A phenylalanine on one of the target's helices, with arginines about a turn away on either side, gave this site its character: an oily ring set among charges. The target was a SmpA/OmlA domain-containing lipoprotein from Nitrospirota, and the binder was a helical miniprotein of 90 residues.

Target sequence: MKLAGTMRSLVVTAMFFSVMACSGPTLEVQKAQIRDNRIHFDGLTVQAFLDTWGKPAYTHRTRMQFFMLDDGNSMPRFRVPMGEPPQGWSTRIISEDSTFFGYPDRGELLGFVDDRLIYREQVPEAEVHSVAKMWAREDLFKTRLETPNAPTPAK

Starting binder: MFENKEFKSEQELKDYIGELIEEYVEALQNDEEPDFDLLDEVVDAHESYFGKGSKLTLENLFQMVNQFLYLHDDLADEVLEDLVDQILSR

The two are predicted to dock like this:
Amino acid sequence: MKLAGTMRSLVVTAMFFSVMACSGPTLEVQKAQIRDNRIHFDGLTVQAFLDTWGKPAYTHRTRMQFFMLDDGNSMPRFRVPMGEPPQGWSTRIISEDSTFFGYPDRGELLGFVDDRLIYREQVPEAEVHSVAKMWAREDLFKTRLETPNAPTPAK
Amino acid sequence: MFENKEFKSEQELKDYIGELIEEYVEALQNDEEPDFDLLDEVVDAHESYFGKGSKLTLENLFQMVNQFLYLHDDLADEVLEDLVDQILSR
């Protein structure tokens, strides 16, 4: 009769390895950090913000190029002047599927890659609305690309 | 509405693209829907003049103009000319 103890040991070991392989703050720790305004990059998730700040007024998903800053923040292309990035910003990265949240009442813009916060900027409420207009125009454009033979009517 | 265009100089192309971009932007500033056919014509005119050297795509152009509209609340003539110059350089 092999192995009731062995099966328990393997399950416990696998659980420990899974926990260690997924190391980083738990959701409850993340939520506590966000409530304390201790926002940091790569350790906070989309769900942690949803659970603490609630549903954002604006969401957007798009392919995005990011520029790394010395403080760990990653500035998305739409926040950078056209052309070359400012002096001192590190090499770019490109994410094929980035998520953005806009919280106008908080004056907060957030950007996530692989479910992890990599971009945060505090801006005036009016600027959150302006960013959302830009996102809405992009969404209209994507719809145009999905139906390339539906031209705007002449008139 | 958009005919096959041949341009005798880069300045002629710049003036034509400038008119199209201005019409596109003015509609948006008046809360009208974007007229993406104007952007298609900009791409076509750019390709007509530069041929295989043209690297302007509809997607690149849209993103350039959309970001420019976001960064500038009001497009003065000088700002619009800078945008058109950047489009030409693609």

That ring was the target's Phe141, flanked by Arg137 and Arg144. The binder's second and third helices covered it, and the third continued toward a patch around the target's Met82. Every structure and every shift in binding came from computation, with nothing measured at the bench. Each mutant was compared with the parent, meaning the best binder up to that point.

We began with p.Phe36Leu, p.Gln67Leu and p.Gln86Lys. The binder's Phe36, in helix 2, lay against the target's Leu140, Phe141 and Arg144. Gln67, in helix 3, hydrogen-bonded to the backbone of target Val80 and rested on Met82, which Gln86 in helix 4 only grazed. The mutant was predicted to weaken binding greatly, and no reliable bound arrangement emerged. Leucine lacks both the broad ring and the hydrogen-bonding amide, so either loss could have mattered.

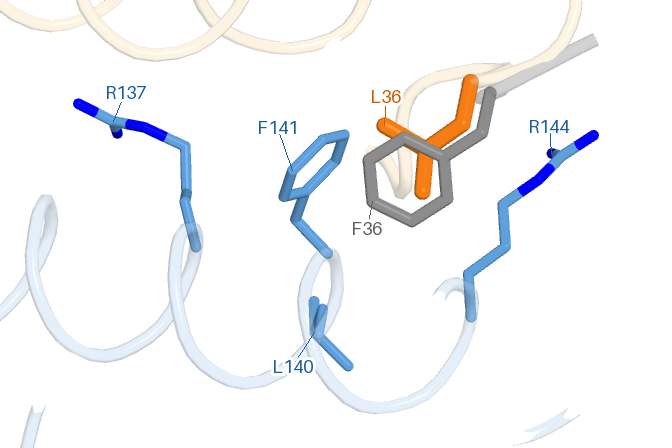
The edit p.Phe36Leu beside target Leu140, Phe141 and Arg144, with the old side chain gray, the new one orange and target residues blue. Each close-up shows one of several predicted models, with close polar atoms joined by dashes; a bond that most other predictions lack is treated as absent in the text.

Next came p.Phe36Glu, p.Phe62Leu and p.Tyr70Met. Phe62, in helix 3, joined Phe36 on the target's Phe141 and also met Arg137 and Glu138. Tyr70 hydrogen-bonded to target Arg79 and Glu127 while lying along Ser130, Val131 and Met134. The combination was computed to be highly unfavorable, and the binder could not be placed with confidence. Stripping out these aromatic rings probably cost much of the buried surface, though their separate shares were unknown.

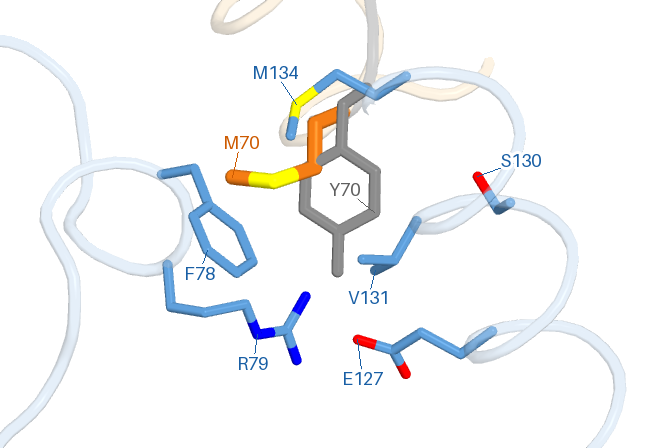
The edit p.Tyr70Met among target Arg79, Glu127, Val131 and Met134.

Another mutant paired p.Asp37Ile with p.Gln67Glu. Asp37, in helix 2, formed a salt bridge with the target's Arg144, and Gln67 held the target backbone at Val80. These edits were predicted to impair binding, leaving the docking uncertain. Isoleucine cannot form a salt bridge, and glutamate, though shaped like glutamine, cannot donate a hydrogen bond to a backbone carbonyl.

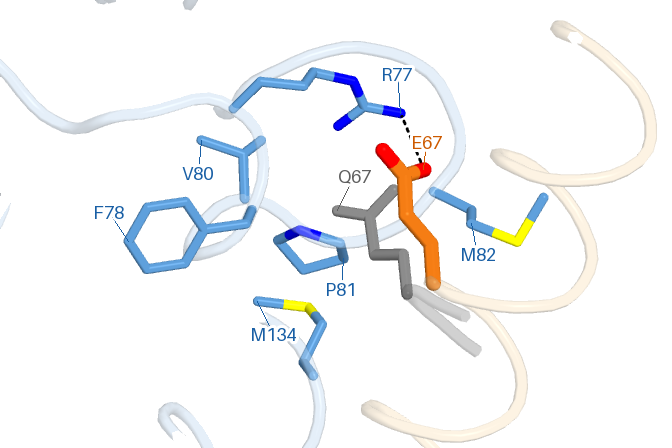
The edit p.Gln67Glu near target Val80, Pro81 and Met82.

Then p.Phe36Leu returned, with p.Met64Tyr. Phe36 covered the target's Leu140 and Phe141, whereas Met64 in helix 3 just brushed Met82. The modelled interface deteriorated severely, with no dependable geometry to inspect. The repeat cast suspicion on shrinking Phe36, although the bulky tyrosine might also have interfered.

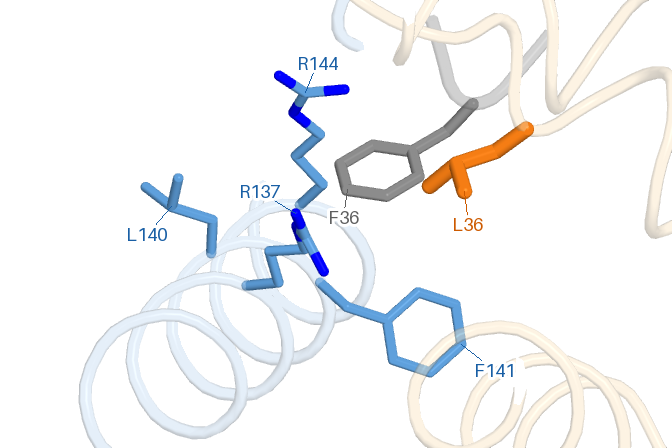
The edit p.Phe36Leu facing target Arg137, Leu140, Phe141 and Arg144.

We turned to p.Leu58Lys and p.Gln63Met, both in helix 3. Leu58 touched the target's Phe141, and Gln63 scarcely reached Glu138. This pair was predicted to boost binding greatly, and the mutant became the parent. Lys58 still lay on Phe141, while Met63 now pressed against Glu138. The target's Arg144 exchanged its salt bridges with binder Asp37 and Asp40 for one with the loop residue Glu33, which also replaced Pro34 against target Leu140. Lysine's hydrocarbon stem may have covered the ring while leaving its charge in water, and methionine may have added packing, but neither edit was tested alone.

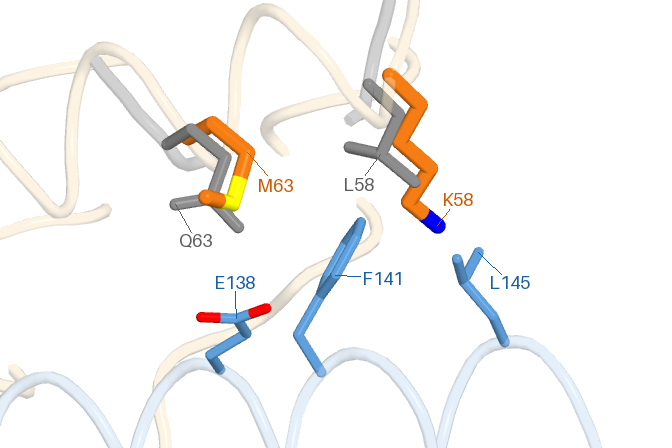
The edits p.Leu58Lys and p.Gln63Met beside target Glu138, Phe141 and Leu145.

On this parent came p.Lys58Glu and p.Gln67Glu. Lys58 rested on the target's Phe141, and Gln67 here hydrogen-bonded to the backbone of target Arg77 and Val80. The edits were predicted to diminish binding sharply, and no trustworthy complex formed. Glutamate at 67 again removed a hydrogen-bond donor, while at 58 it offered a shorter stem and added negative charge to an already acidic binder.

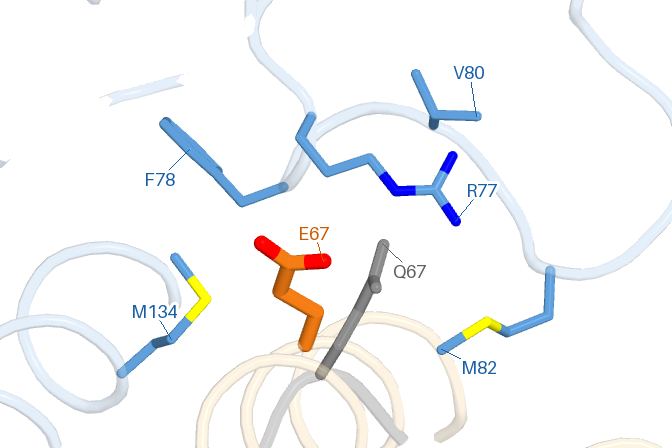
The edit p.Gln67Glu near target Arg77, Val80 and Met82.

The following mutant carried p.Glu59Tyr and p.Leu69Gln in helix 3. Glu59 leaned on the target's Phe141 and Leu145, and Leu69 on Arg137. Binding was predicted to weaken substantially. Tyr59 kept contact with Phe141, reached target Lys142 and hydrogen-bonded to Glu138, but Gln69 hardly met Arg137. Losing leucine's cover over the arginine may have outweighed those gains, or the tyrosine itself may have fitted poorly.

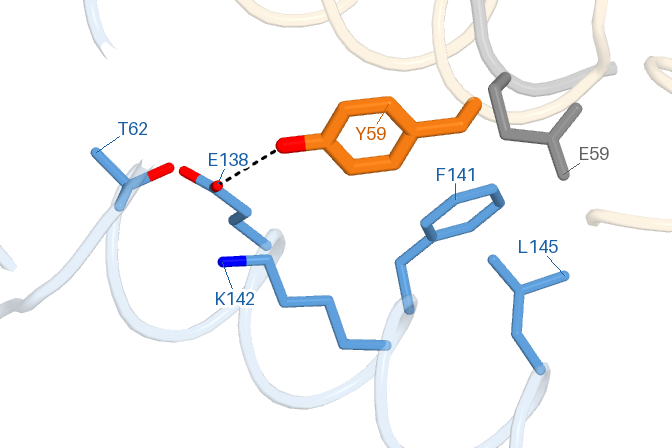
The edit p.Glu59Tyr beside target Glu138, Phe141, Lys142 and Leu145.

Then came p.Glu33Leu, p.Phe68Trp and p.Gln86Tyr. Besides meeting the target's Arg144 and Leu140, Glu33 hydrogen-bonded to Thr152. Phe68 in helix 3 sat on target Met82, with Gln86 at the fringe. The set was computed to be strongly unfavorable, and the binder's position became unclear. Leucine gave up the salt bridge, and the larger rings may have crowded Met82.

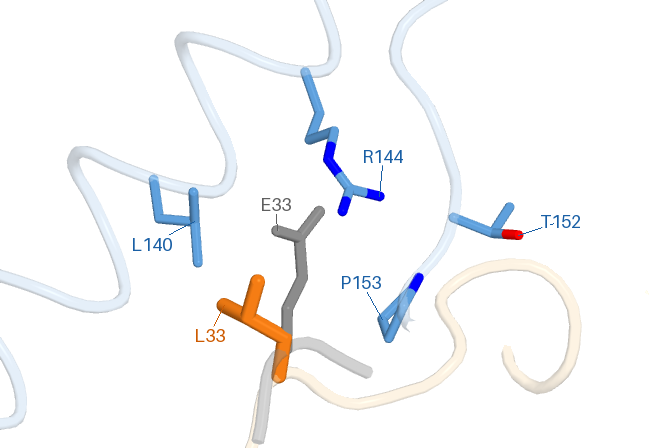
The edit p.Glu33Leu near target Leu140, Arg144 and Thr152.

Another mutant combined p.Glu10Lys, p.Lys14Arg and p.Leu71Asp. Glu10 and Lys14, in helix 1, had no lasting contact with the target, while Leu71 in helix 3 touched its Met82. The modelled interface improved, and all three edits passed into the new parent. Lys10 and Arg14 stayed clear of the target, and Asp71 only skimmed Pro81 and Met82. The binder's Gln67 moved its backbone hydrogen bond from target Val80 to Phe78 and settled against that residue. This reseating may have helped, but the contacts did not clearly explain the gain.

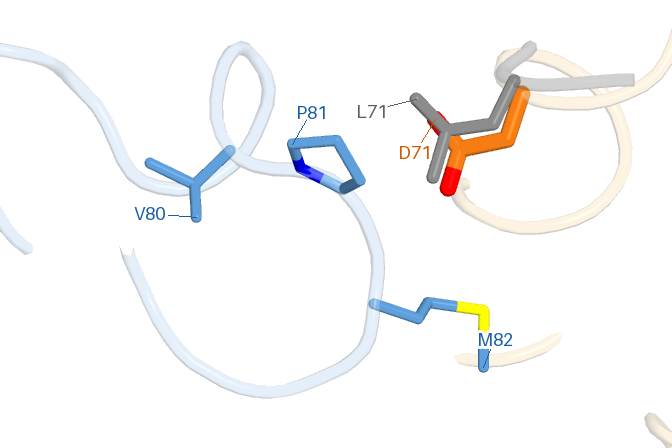
The edit p.Leu71Asp beside target Val80, Pro81 and Met82.

We next saw p.Glu33Leu, p.Lys58Arg and p.Asp71Ser. Glu33 paired with the target's Arg144, Lys58 lay on Phe141, and Asp71 hovered near Pro81 and Met82. Together they were predicted to impair binding severely, with no convincing placement. The missing salt bridge was again a plausible cause, though even the conservative swap to arginine could not be cleared.

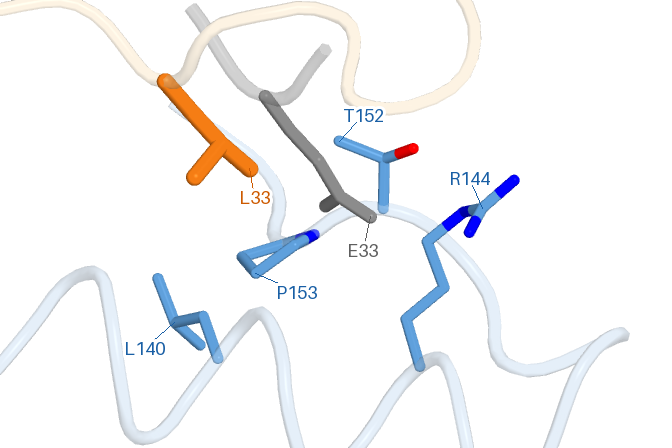
The edit p.Glu33Leu facing target Leu140, Arg144, Thr152 and Pro153.

After that came p.Glu32Asn, p.Leu39Thr and p.Glu59Asp. The loop residue Glu32 made no persistent contact, Leu39 in helix 2 grazed the target's Phe141, and Glu59 rested on it. The modelled interface deteriorated greatly, and the binder shifted. Thr39 and Asp59 both left Phe141, the aspartate just reaching target Leu145. Binder Leu13 and Asn60 found target Met82 and Arg77 respectively, but Leu28 lost Arg137 and Glu33 lost Leu140 and Arg144. Shorter side chains around the ring may have let the binder slide.

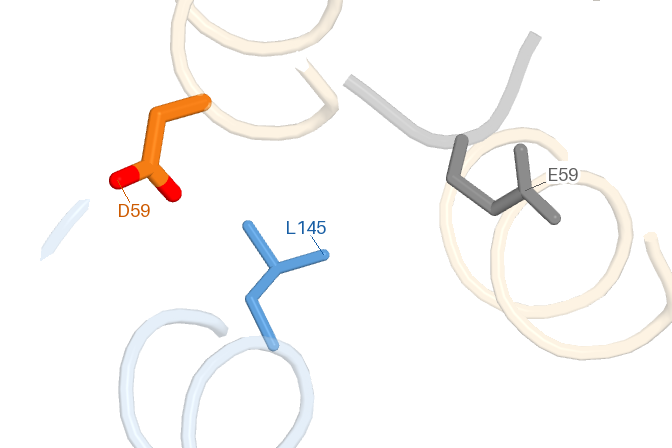
The edit p.Glu59Asp near target Leu145, with the old binder laid onto the new pose.

One mutant brought p.Phe62Leu, p.Gln67Leu and p.Tyr70Leu to helix 3. Phe62 spanned the target's Arg137, Glu138 and Phe141, Gln67 held the backbone of Phe78, and Tyr70 linked Arg79 with Glu127. A large loss of binding was predicted, and no clear docking survived. Leucine supplied neither rings nor side-chain hydrogen bonds, suggesting that oiliness alone was insufficient.

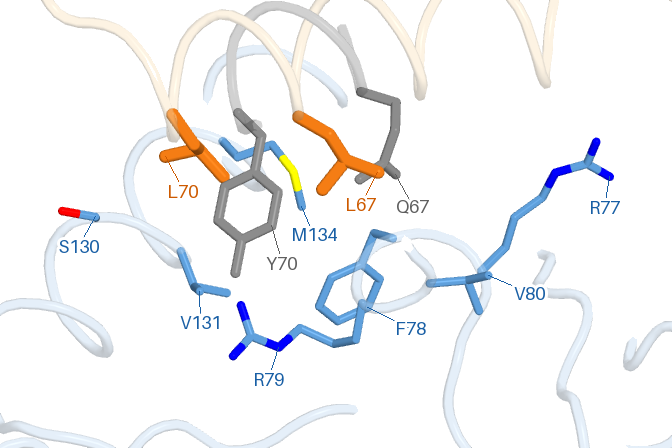
The edits p.Tyr70Leu and p.Gln67Leu among target Phe78, Arg79, Val131 and Met134.

Then p.Leu39Trp was joined with p.Gln67Tyr. Leu39 sat at the edge of the target's Phe141, and Gln67 nestled against Phe78 and Met82. The pair was computed to be very unfavorable, and the binding mode was unresolved. Either ring may have been too large, and tyrosine probably could not reproduce glutamine's backbone hydrogen bond.

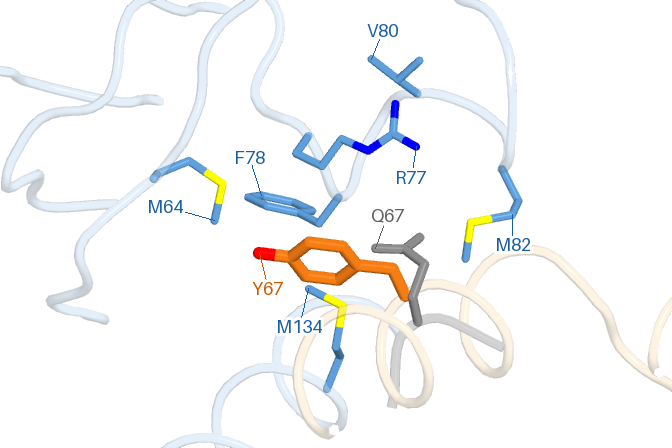
The edit p.Gln67Tyr near target Arg77, Phe78, Val80 and Met82.

The edits p.Glu33Asp, p.Phe62Ile and p.Tyr70Leu followed. Glu33 reached the target's Arg144, Phe62 lay on Phe141, and Tyr70 bonded to Arg79 and Glu127. This mutant was predicted to diminish binding drastically, without a credible bound structure. Aspartate kept the charge but shortened its reach, while the aliphatic replacements again gave up flat surfaces and tyrosine's hydroxyl.

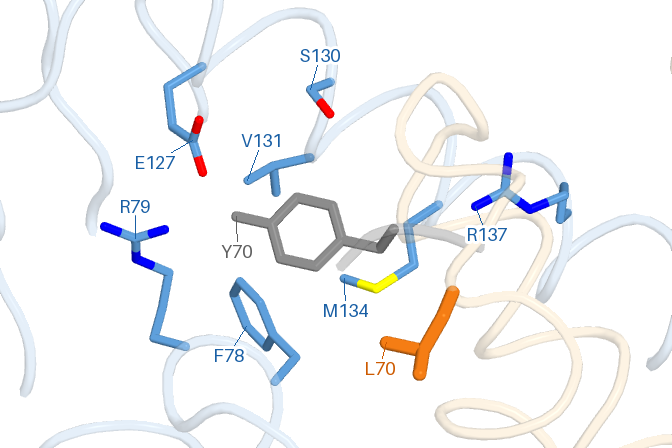
The edit p.Tyr70Leu near target Arg79, Glu127 and Met134, with the mutant laid onto the earlier design's pose.

Another pairing was p.Glu59Thr with p.Phe62Trp. Both original residues touched the target's Phe141, and Phe62 also covered Arg137 and Glu138. Binding was predicted to weaken greatly. Thr59 only brushed Phe141 and Leu145, and Trp62 kept Glu138 and Phe141 but lost Arg137. A new salt bridge from binder Asp31 to target Lys133 did not compensate. Threonine was probably too short, and a larger ring evidently did not guarantee a better fit.

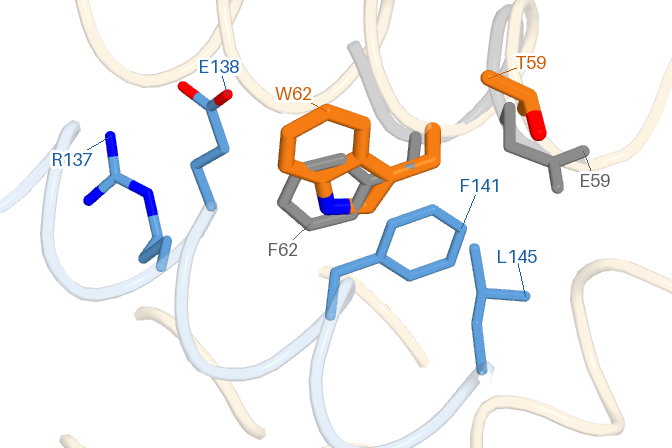
The edits p.Phe62Trp and p.Glu59Thr beside target Arg137, Glu138, Phe141 and Leu145.

The best design therefore carried p.Glu10Lys, p.Lys14Arg, p.Leu58Lys, p.Gln63Met and p.Leu71Asp. It had a confidently modelled interface and was predicted to bind far better than the starting binder.

Final binder: MFENKEFKSKQELRDYIGELIEEYVEALQNDEEPDFDLLDEVVDAHESYFGKGSKLTKENLFMMVNQFLYDHDDLADEVLEDLVDQILSR

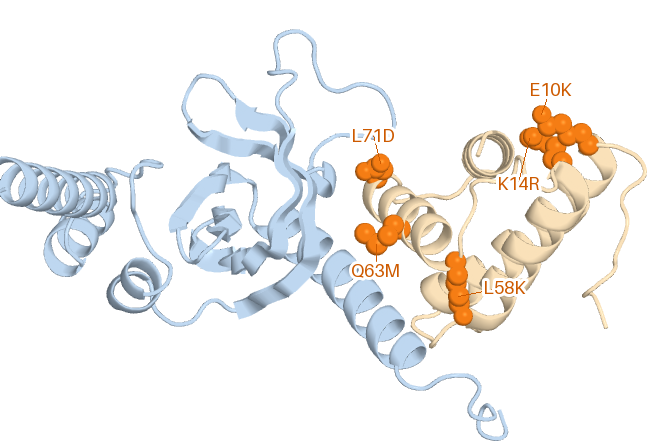
The whole final complex, with the target pale blue, the binder pale orange and side chains that differ from the start as orange spheres.

So what did this target want? Every mutant bundled edits, which left each positional preference an inference. Around the target's Phe141, the predictions favored phenylalanines at binder positions 36 and 62, bordered by the long stems of Lys58 and Glu59, with Met63 against target Glu138. They favored a glutamate at 33 reaching target Arg144, and leucines at 28 and 69 on Arg137, supported by hydrogen bonds from Asn66. At the other end, they favored Tyr70 between target Arg79 and Glu127, Gln67 bonding to the target backbone, and Phe68 on Met82, while position 71 accepted a polar residue. The predictions argued against replacing the aromatic anchors, removing the amide at 67, shortening the side chains around Phe141, or adding bulky rings at the rim.